# Fitting an antibody to the aromatic and basic face of a plant proteinase inhibitor

A site that mixes exposed aromatic rings with positive charges asks two things of a binder: nonpolar surfaces to cover the rings, and polar partners for any charges buried alongside them. The target here, a proteinase inhibitor from Acorus calamus, presents such a site across its strands and loops. Every structure and binding effect described below is computed, and none is measured.

Target sequence: MVDCGGKLEWPELVGVKVDVATLIIERENPHVKAAWIPCGRFRFPECCCNRVYLEFSADSTVCKIPRVG

Starting antibody Fv: VH: QVQLVQSGAEVKKPGASVKLSCKASGFNINYYTISWVRQAPGQGLEWMGEIFPYNGETNYAQKFQGRVTITADTSTSTAYMELSSLRSEDTAVYYCARAPPTYFPDTSSYISDAFDSWGQGTLVTVSS VL: DIQMTQSPSSLSASVGDKVTITCHASQGISYFLAWYQQKPGKAPKPLIYAASQLESGVPSRFSGGGSGADYTLTISSLQPEDFATYYCQQYYSYPFTFGQGTKVEIK

Predicted starting complex, target first:
Amino acid sequence: MVDCGGKLEWPELVGVKVDVATLIIERENPHVKAAWIPCGRFRFPECCCNRVYLEFSADSTVCKIPRVG
Amino acid sequence: QVQLVQSGAEVKKPGASVKLSCKASGFNINYYTISWVRQAPGQGLEWMGEIFPYNGETNYAQKFQGRVTITADTSTSTAYMELSSLRSEDTAVYYCARAPPTYFPDTSSYISDAFDSWGQGTLVTVSS
Amino acid sequence: DIQMTQSPSSLSASVGDKVTITCHASQGISYFLAWYQQKPGKAPKPLIYAASQLESGVPSRFSGGGSGADYTLTISSLQPEDFATYYCQQYYSYPFTFGQGTKVEIK
């Protein structure tokens, strides 16, 4: 991953609604903020220890393991 | 299968209004921006504005500000565009198109993206 | 508003030729650049987003590149079904704007 502090991955959140996943992530690592993007869309890689991208499916559930950066 | 199906062709007189519809299927319209883009006969493409139904935010090209209204009804998965005070130069094919924005819940803001699906287009003819 | 200028306005090429279309923005747009293909009487078809990313289902003979204010669309081996008009579009700032189009004719 990146050289960041705190929890960096949430494999347990796959299949969870994005709004619920957002609350869990930000509680468990208070240094990050979630962003929502549809599954499979390219975003520039990295960099940042303050962002977690939540990729979500048509039913608003997380489709890939959320990771910092 | 992602699909945007638009309402049928319209013939209008100058000064009238037109309201076009764009029905979405195969995705949740709430989480995508829906834009309207027009193309006059033999001309290029012109972006008119967008809506992000999740928070209701609209953005309009200044050229159409005051004449265009874009709305969405998430319960029917349908976006609408109304253009008022029609003139002959508004004769064009009007497309709806979706884009998959990045949404930032903490600020209730988004960054738009390119269009990844387009409706079939609706011809609006304005003639006296 | 960001003006998008395409070159050339039109071109004729043979099947199998490499075709390059350029798109110049009036300011830097940081890879917020898309390409669309449009055939007569049809809606635009997405080809490229983020300057270089192929949209789903687009043949690999299409590629995009560039940075800053200058971007390209390349068709590595032109096919008969590639006869169309191609538009670039910036989505860096409102209002989103399109290039004037490049008509590609197959000899």

H: and L: mark the antibody's heavy and light chains, each numbered sequentially, and residues without a prefix belong to the target. The starting design is the first lead, and each mutant is built on the current lead and compared with it.

## CDR-H3 and the loops around it

What does H:P100Q do in CDR-H3? Predicted affinity falls sharply. The proline rests against P38 and R41, whereas the glutamine mutant cannot be placed reliably on the target. A compact, rigid ring may be needed to shape this stretch of loop.

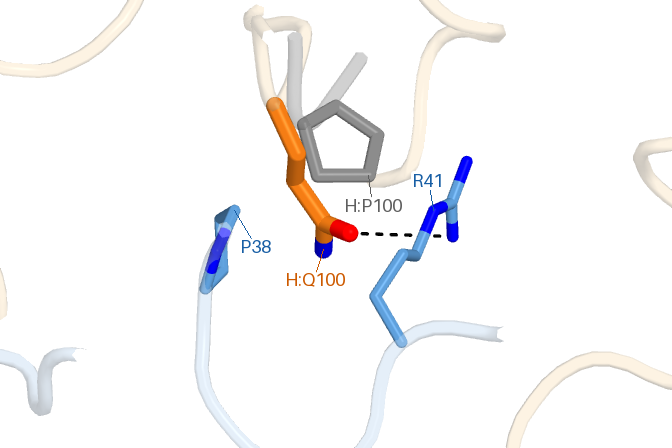
H:P100Q beside P38 and R41, with the old side chain gray, the new one orange and target residues blue. Dashes in these pictures mark polar contacts in a single prediction; the text counts only contacts that most of the models share.

How does H:Y31W+H:T102Y+H:D113E fare? It ranks lower. H:W31 trades F56 for D19, H:E113 keeps the salt bridge to R41, and H:Y102 reaches I37, P38, F42 and F44, hydrogen bonding to the F42 backbone. H:D106 also pairs with R51. However, H:Y32 loses P38 and L:Y49 stops packing against F42, so the larger side chains may be displacing useful contacts.

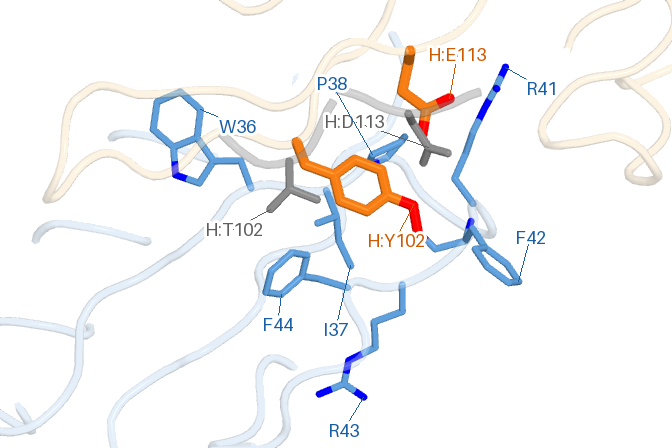
H:T102Y and H:D113E with the target segment around W36, P38, R41, F42 and F44.

What follows from H:Y103R+L:Y31H+L:Y49I? Predicted affinity decreases greatly, and no dependable pose emerges. In the lead, H:Y103 lies against W36 and shares a backbone hydrogen bond with it, L:Y31 meets F44, and the framework residue L:Y49 engages R41 and F42. With these tyrosines replaced together, none can be singled out.

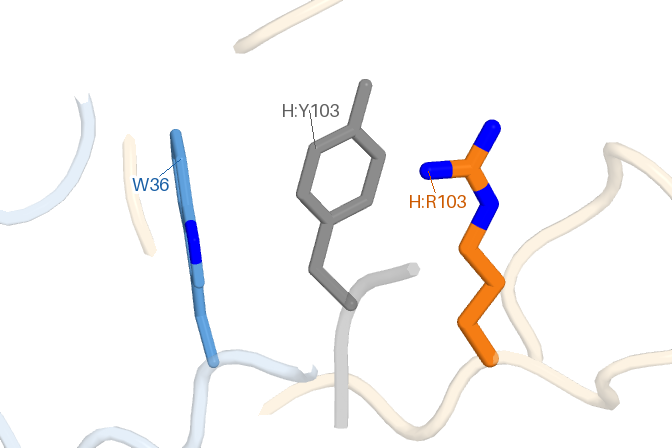
H:Y103R near W36, with the mutant laid onto the earlier pose.

What happens to CDR-H3 with H:Y103K+H:F104D+H:P105I? The modelled interface deteriorates. The pose shifts, and positions H:103 and H:105 both leave W36, the lysine for K33, A34 and A35, the isoleucine for N50 and R51. H:D104 holds no steady contact where phenylalanine met A35 and R51. These rings probably help keep the loop aligned with the target strand.

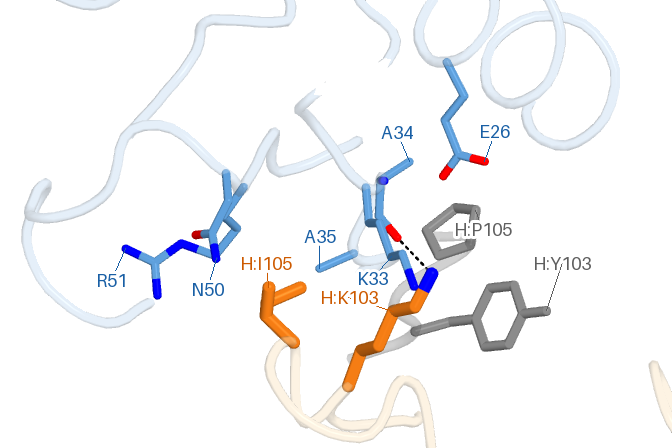
H:Y103K and H:P105I near K33, A34, A35, N50 and R51, with the old binder laid onto the new pose.

## CDR-L1 and the loops facing W36 and R41

What is the effect of L:F32Y in CDR-L1? Predicted affinity rises substantially, and this mutant becomes the current lead. Neither ring makes steady contact with the target. Elsewhere, H:N28 gains a hydrogen bond to S60 and H:D106 a salt bridge to R51. The added hydroxyl may influence how the loops sit, but the contacts do not show how.

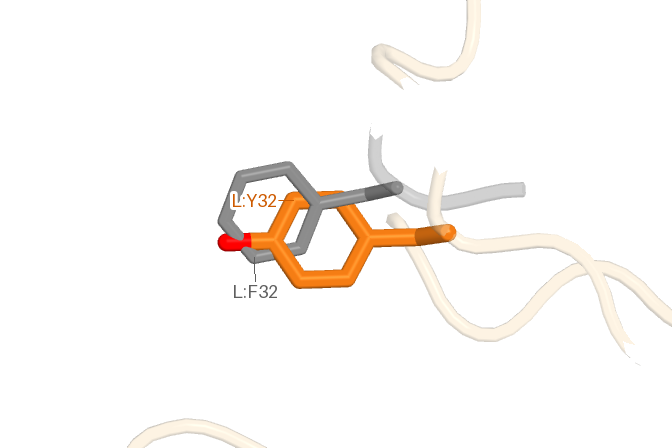
L:F32Y, with no target residue close enough to be drawn.

Where does H:P101A+H:A114G+L:Q53N leave the design? It is predicted to be neutral, so the lead stays. H:101 only grazes W36, I37 and P38 with either side chain, as H:114 does R41. The shorter amide of L:N53 still reaches F42, and H:Y31 loses S60 at no evident net cost.

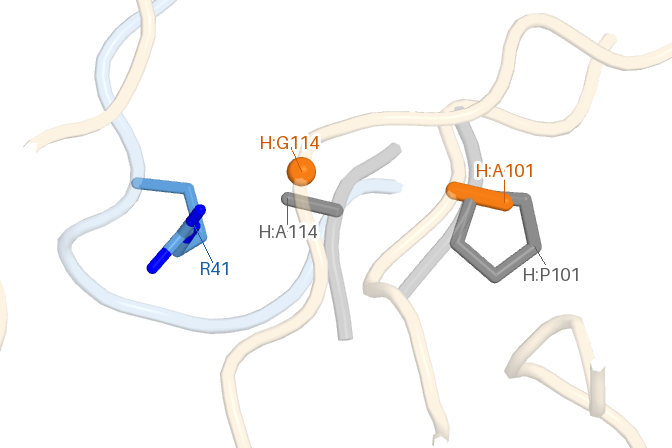
H:P101A and H:A114G near R41.

How does CDR-H3 respond to H:P100W? The edit is predicted to be strongly deleterious. Tryptophan still contacts P38 and R41, but H:Y32 loses P38, H:T102 its contact with Y53, and H:N28 its bond to S60. Together with the glutamine result, this suggests that proline's size and backbone constraint matter more than simply touching those residues.

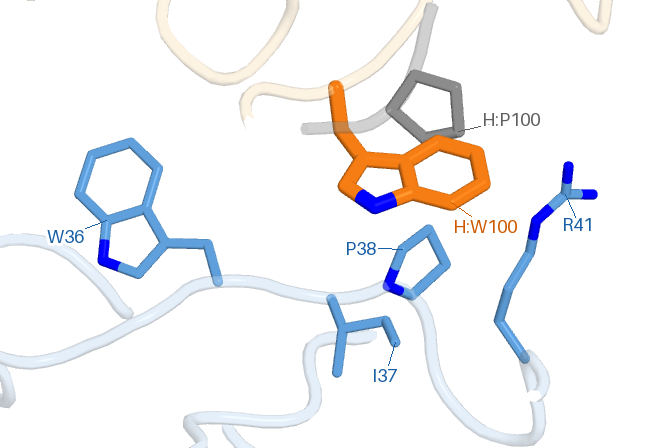
H:P100W with W36, I37, P38 and R41, the old binder laid onto the new pose.

What comes of H:Y32F+H:Y54W+H:Y103N, spread across the heavy-chain loops? This mutant ranks far lower. H:F32 adds F56 and H:W54 adds D19, but H:N103 rests against A35, without the tyrosine's packing or backbone bond to W36. The pose moves and H:P105 leaves W36 too. Although that bond uses main-chain atoms, the ring may be what positions them.

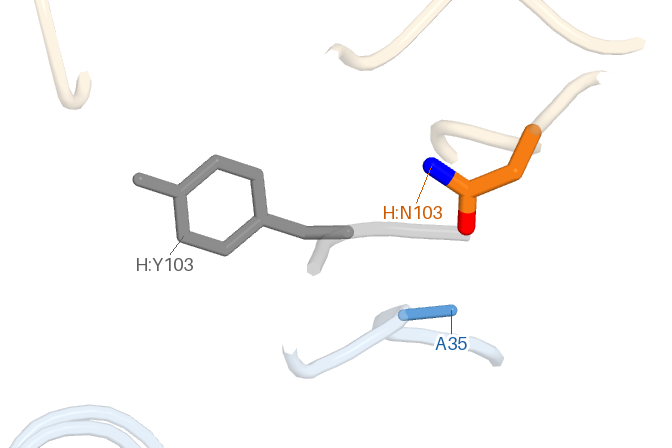
H:Y103N beside A35, with the old binder laid onto the new pose.

And what of H:F27N+H:Y103N+H:D113G? Predicted affinity drops steeply. H:N103 again gives up W36 for A35, glycine removes the H:113 salt bridge to R41, and H:N27 loses a faint contact with A58. Both the lost ring and the lost charge are plausible causes, and this mutant cannot separate them.

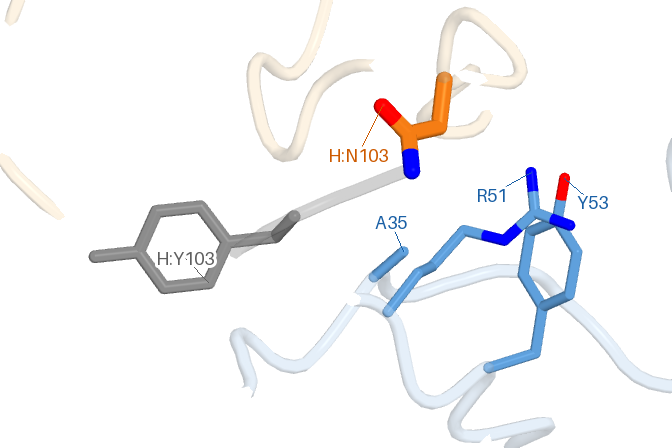
H:Y103N with A35, R51 and Y53, the old binder laid onto the new pose.

## The light-chain framework and the heavy-chain rim

What does H:D116R+L:Y31H+L:Y49G bring? The modelled interface deteriorates badly. H:R116 puts a positive charge against R41, where an acid was only lightly in touch. L:G49 has no side chain to cover R41 and F42 or bond to the F42 backbone, and L:H31 loses a marginal contact with F44. Repulsion and lost packing may both contribute.

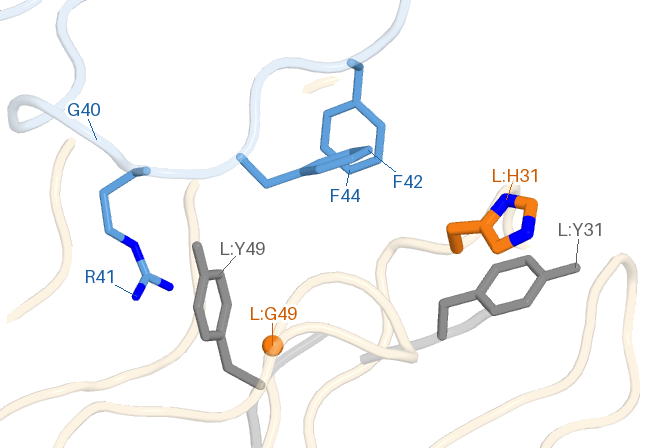
L:Y49G and L:Y31H with G40, R41, F42 and F44.

How does H:Y31H+H:Y54Q+H:T102A compare? Predicted affinity is essentially unchanged, and the edits are not kept. H:H31 preserves packing on W36 and F56 and hydrogen bonds to S60, so a smaller ring seems adequate. H:Q54 merely brushes W36, while H:A102 releases Y53, which H:F104 picks up. The original side chains appear replaceable, at least in this combination.

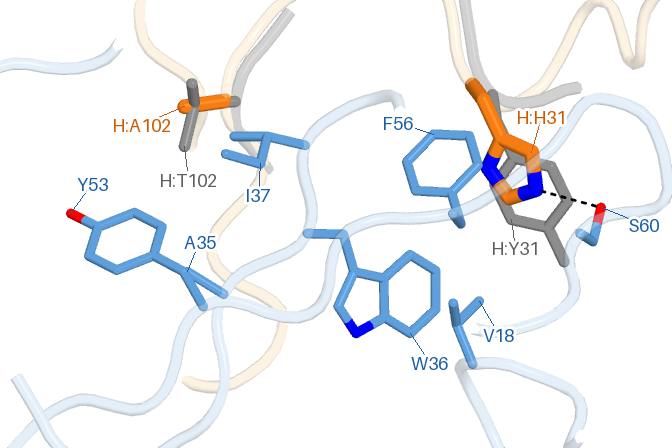
H:Y31H and H:T102A with nearby target residues including W36, I37, Y53, F56 and S60.

What does the framework edit L:Y49V do alone? Predicted affinity decreases markedly. Tyrosine packs against R41 and F42 and hydrogen bonds to the F42 backbone, whereas valine scarcely reaches R41. Nonpolar character alone seems insufficient without the ring's reach and its hydroxyl.

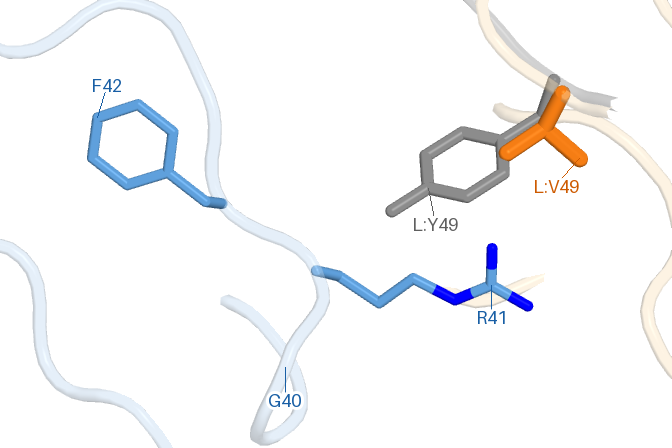
L:Y49V facing G40, R41 and F42.

What about L:Y49K at the same position? It too ranks far lower. Lysine is long enough to lie against R41, but it brings a like charge and loses both interactions with F42. The valine and lysine results together suggest that this spot suits an uncharged aromatic ring with a hydrogen-bond donor.

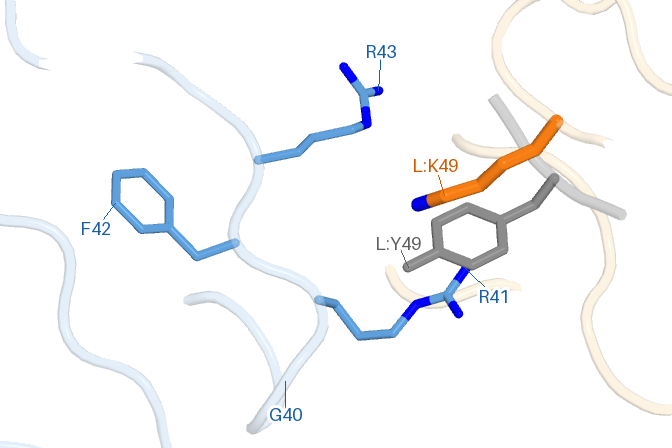
L:Y49K with G40, R41, F42 and R43.

## Around the heavy-chain loops

What results from H:N28D+H:Y54L+H:A99I? Predicted affinity increases, and these edits join L:F32Y in the current lead. H:D28 gives up the hydrogen bond to S60, H:L54 only skims W36, and H:99 has no steady target contact before or after. The contacts do not explain the gain. Isoleucine might support the base of CDR-H3, but no edit can be credited individually.

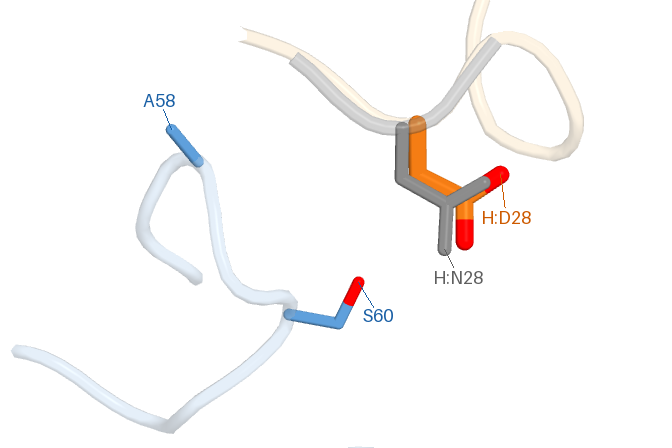
H:N28D near A58 and S60.

What does H:P101A do by itself? The mutant ranks about level with the lead and is set aside. Alanine, like proline, just brushes W36, I37 and P38. Unlike its neighbour H:P100, this proline seems dispensable for shaping the loop.

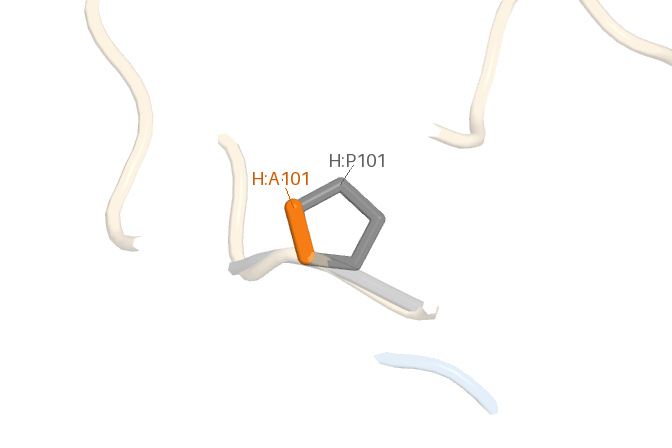
H:P101A, with no target residue near enough to be drawn.

How does H:S108G fare further along CDR-H3? It is predicted to be neutral and is not carried forward. Neither residue steadily touches the target, and any flexibility that glycine adds appears to cost little.

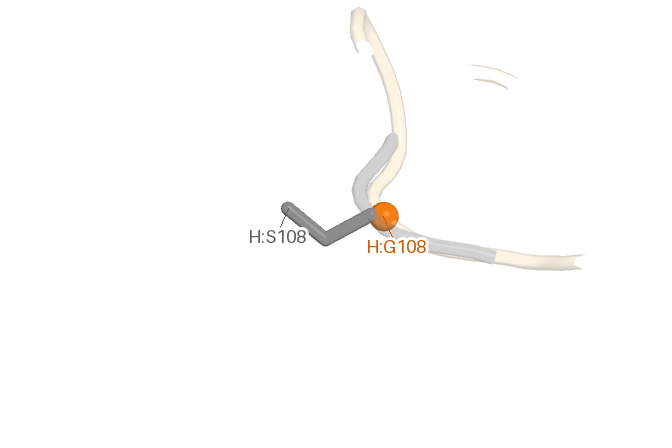
H:S108G, shown without target residues because none lies close enough.

What does the charge reversal H:E57K do in CDR-H2? Predicted affinity holds about steady, leaving the lead in place. Neither side chain makes a lasting target contact, which probably explains why a positive charge is tolerated here.

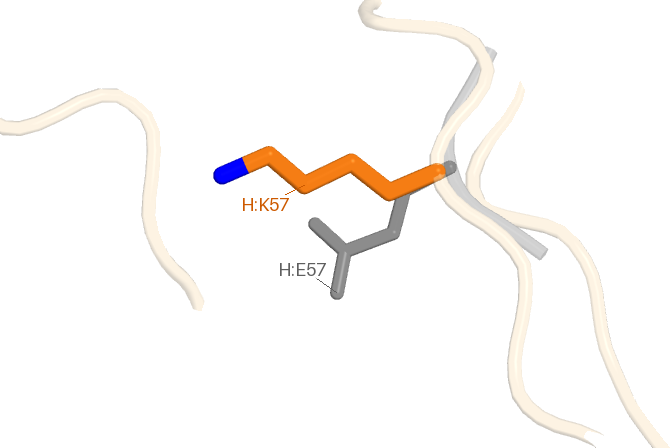
H:E57K, with no target residue close enough to appear.

## The complex as a whole

The best design carries L:F32Y+H:N28D+H:Y54L+H:A99I. It ranks far higher than the start, and its interface is modelled with confidence.

Final antibody Fv: VH: QVQLVQSGAEVKKPGASVKLSCKASGFDINYYTISWVRQAPGQGLEWMGEIFPLNGETNYAQKFQGRVTITADTSTSTAYMELSSLRSEDTAVYYCARIPPTYFPDTSSYISDAFDSWGQGTLVTVSS VL: DIQMTQSPSSLSASVGDKVTITCHASQGISYYLAWYQQKPGKAPKPLIYAASQLESGVPSRFSGGGSGADYTLTISSLQPEDFATYYCQQYYSYPFTFGQGTKVEIK

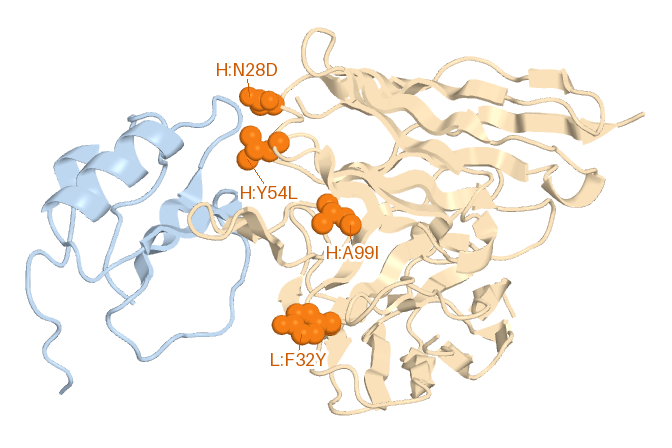
The final complex, with the target pale blue, the binder pale orange and side chains that differ from the start as orange spheres.

So what does this target want from a binder? Along the W36 strand, the predictions favor rings: H:Y103 with its backbone bond, H:F104 against A35 and R51, H:P105 against W36, and tyrosine or perhaps histidine at H:31. Every mutant lacking H:Y103 ranks lower, although that residue is never changed alone. Around P38, R41 and F42, single edits give clearer support for a compact proline at H:100 and a tyrosine at L:49. Acids complement the basic residues, with H:D113 and L:E55 pairing with R41, and H:D106 with R51.

The predictions also favor tyrosine at L:32 and the combination of H:D28, H:L54 and H:I99, though none makes firm target contact. H:57, H:101 and H:108 tolerate the substitutions tried. The changes to avoid are positive charge beside R41, loss of the rings at L:49 and H:103, and bulky replacements that disturb neighbouring contacts around P38.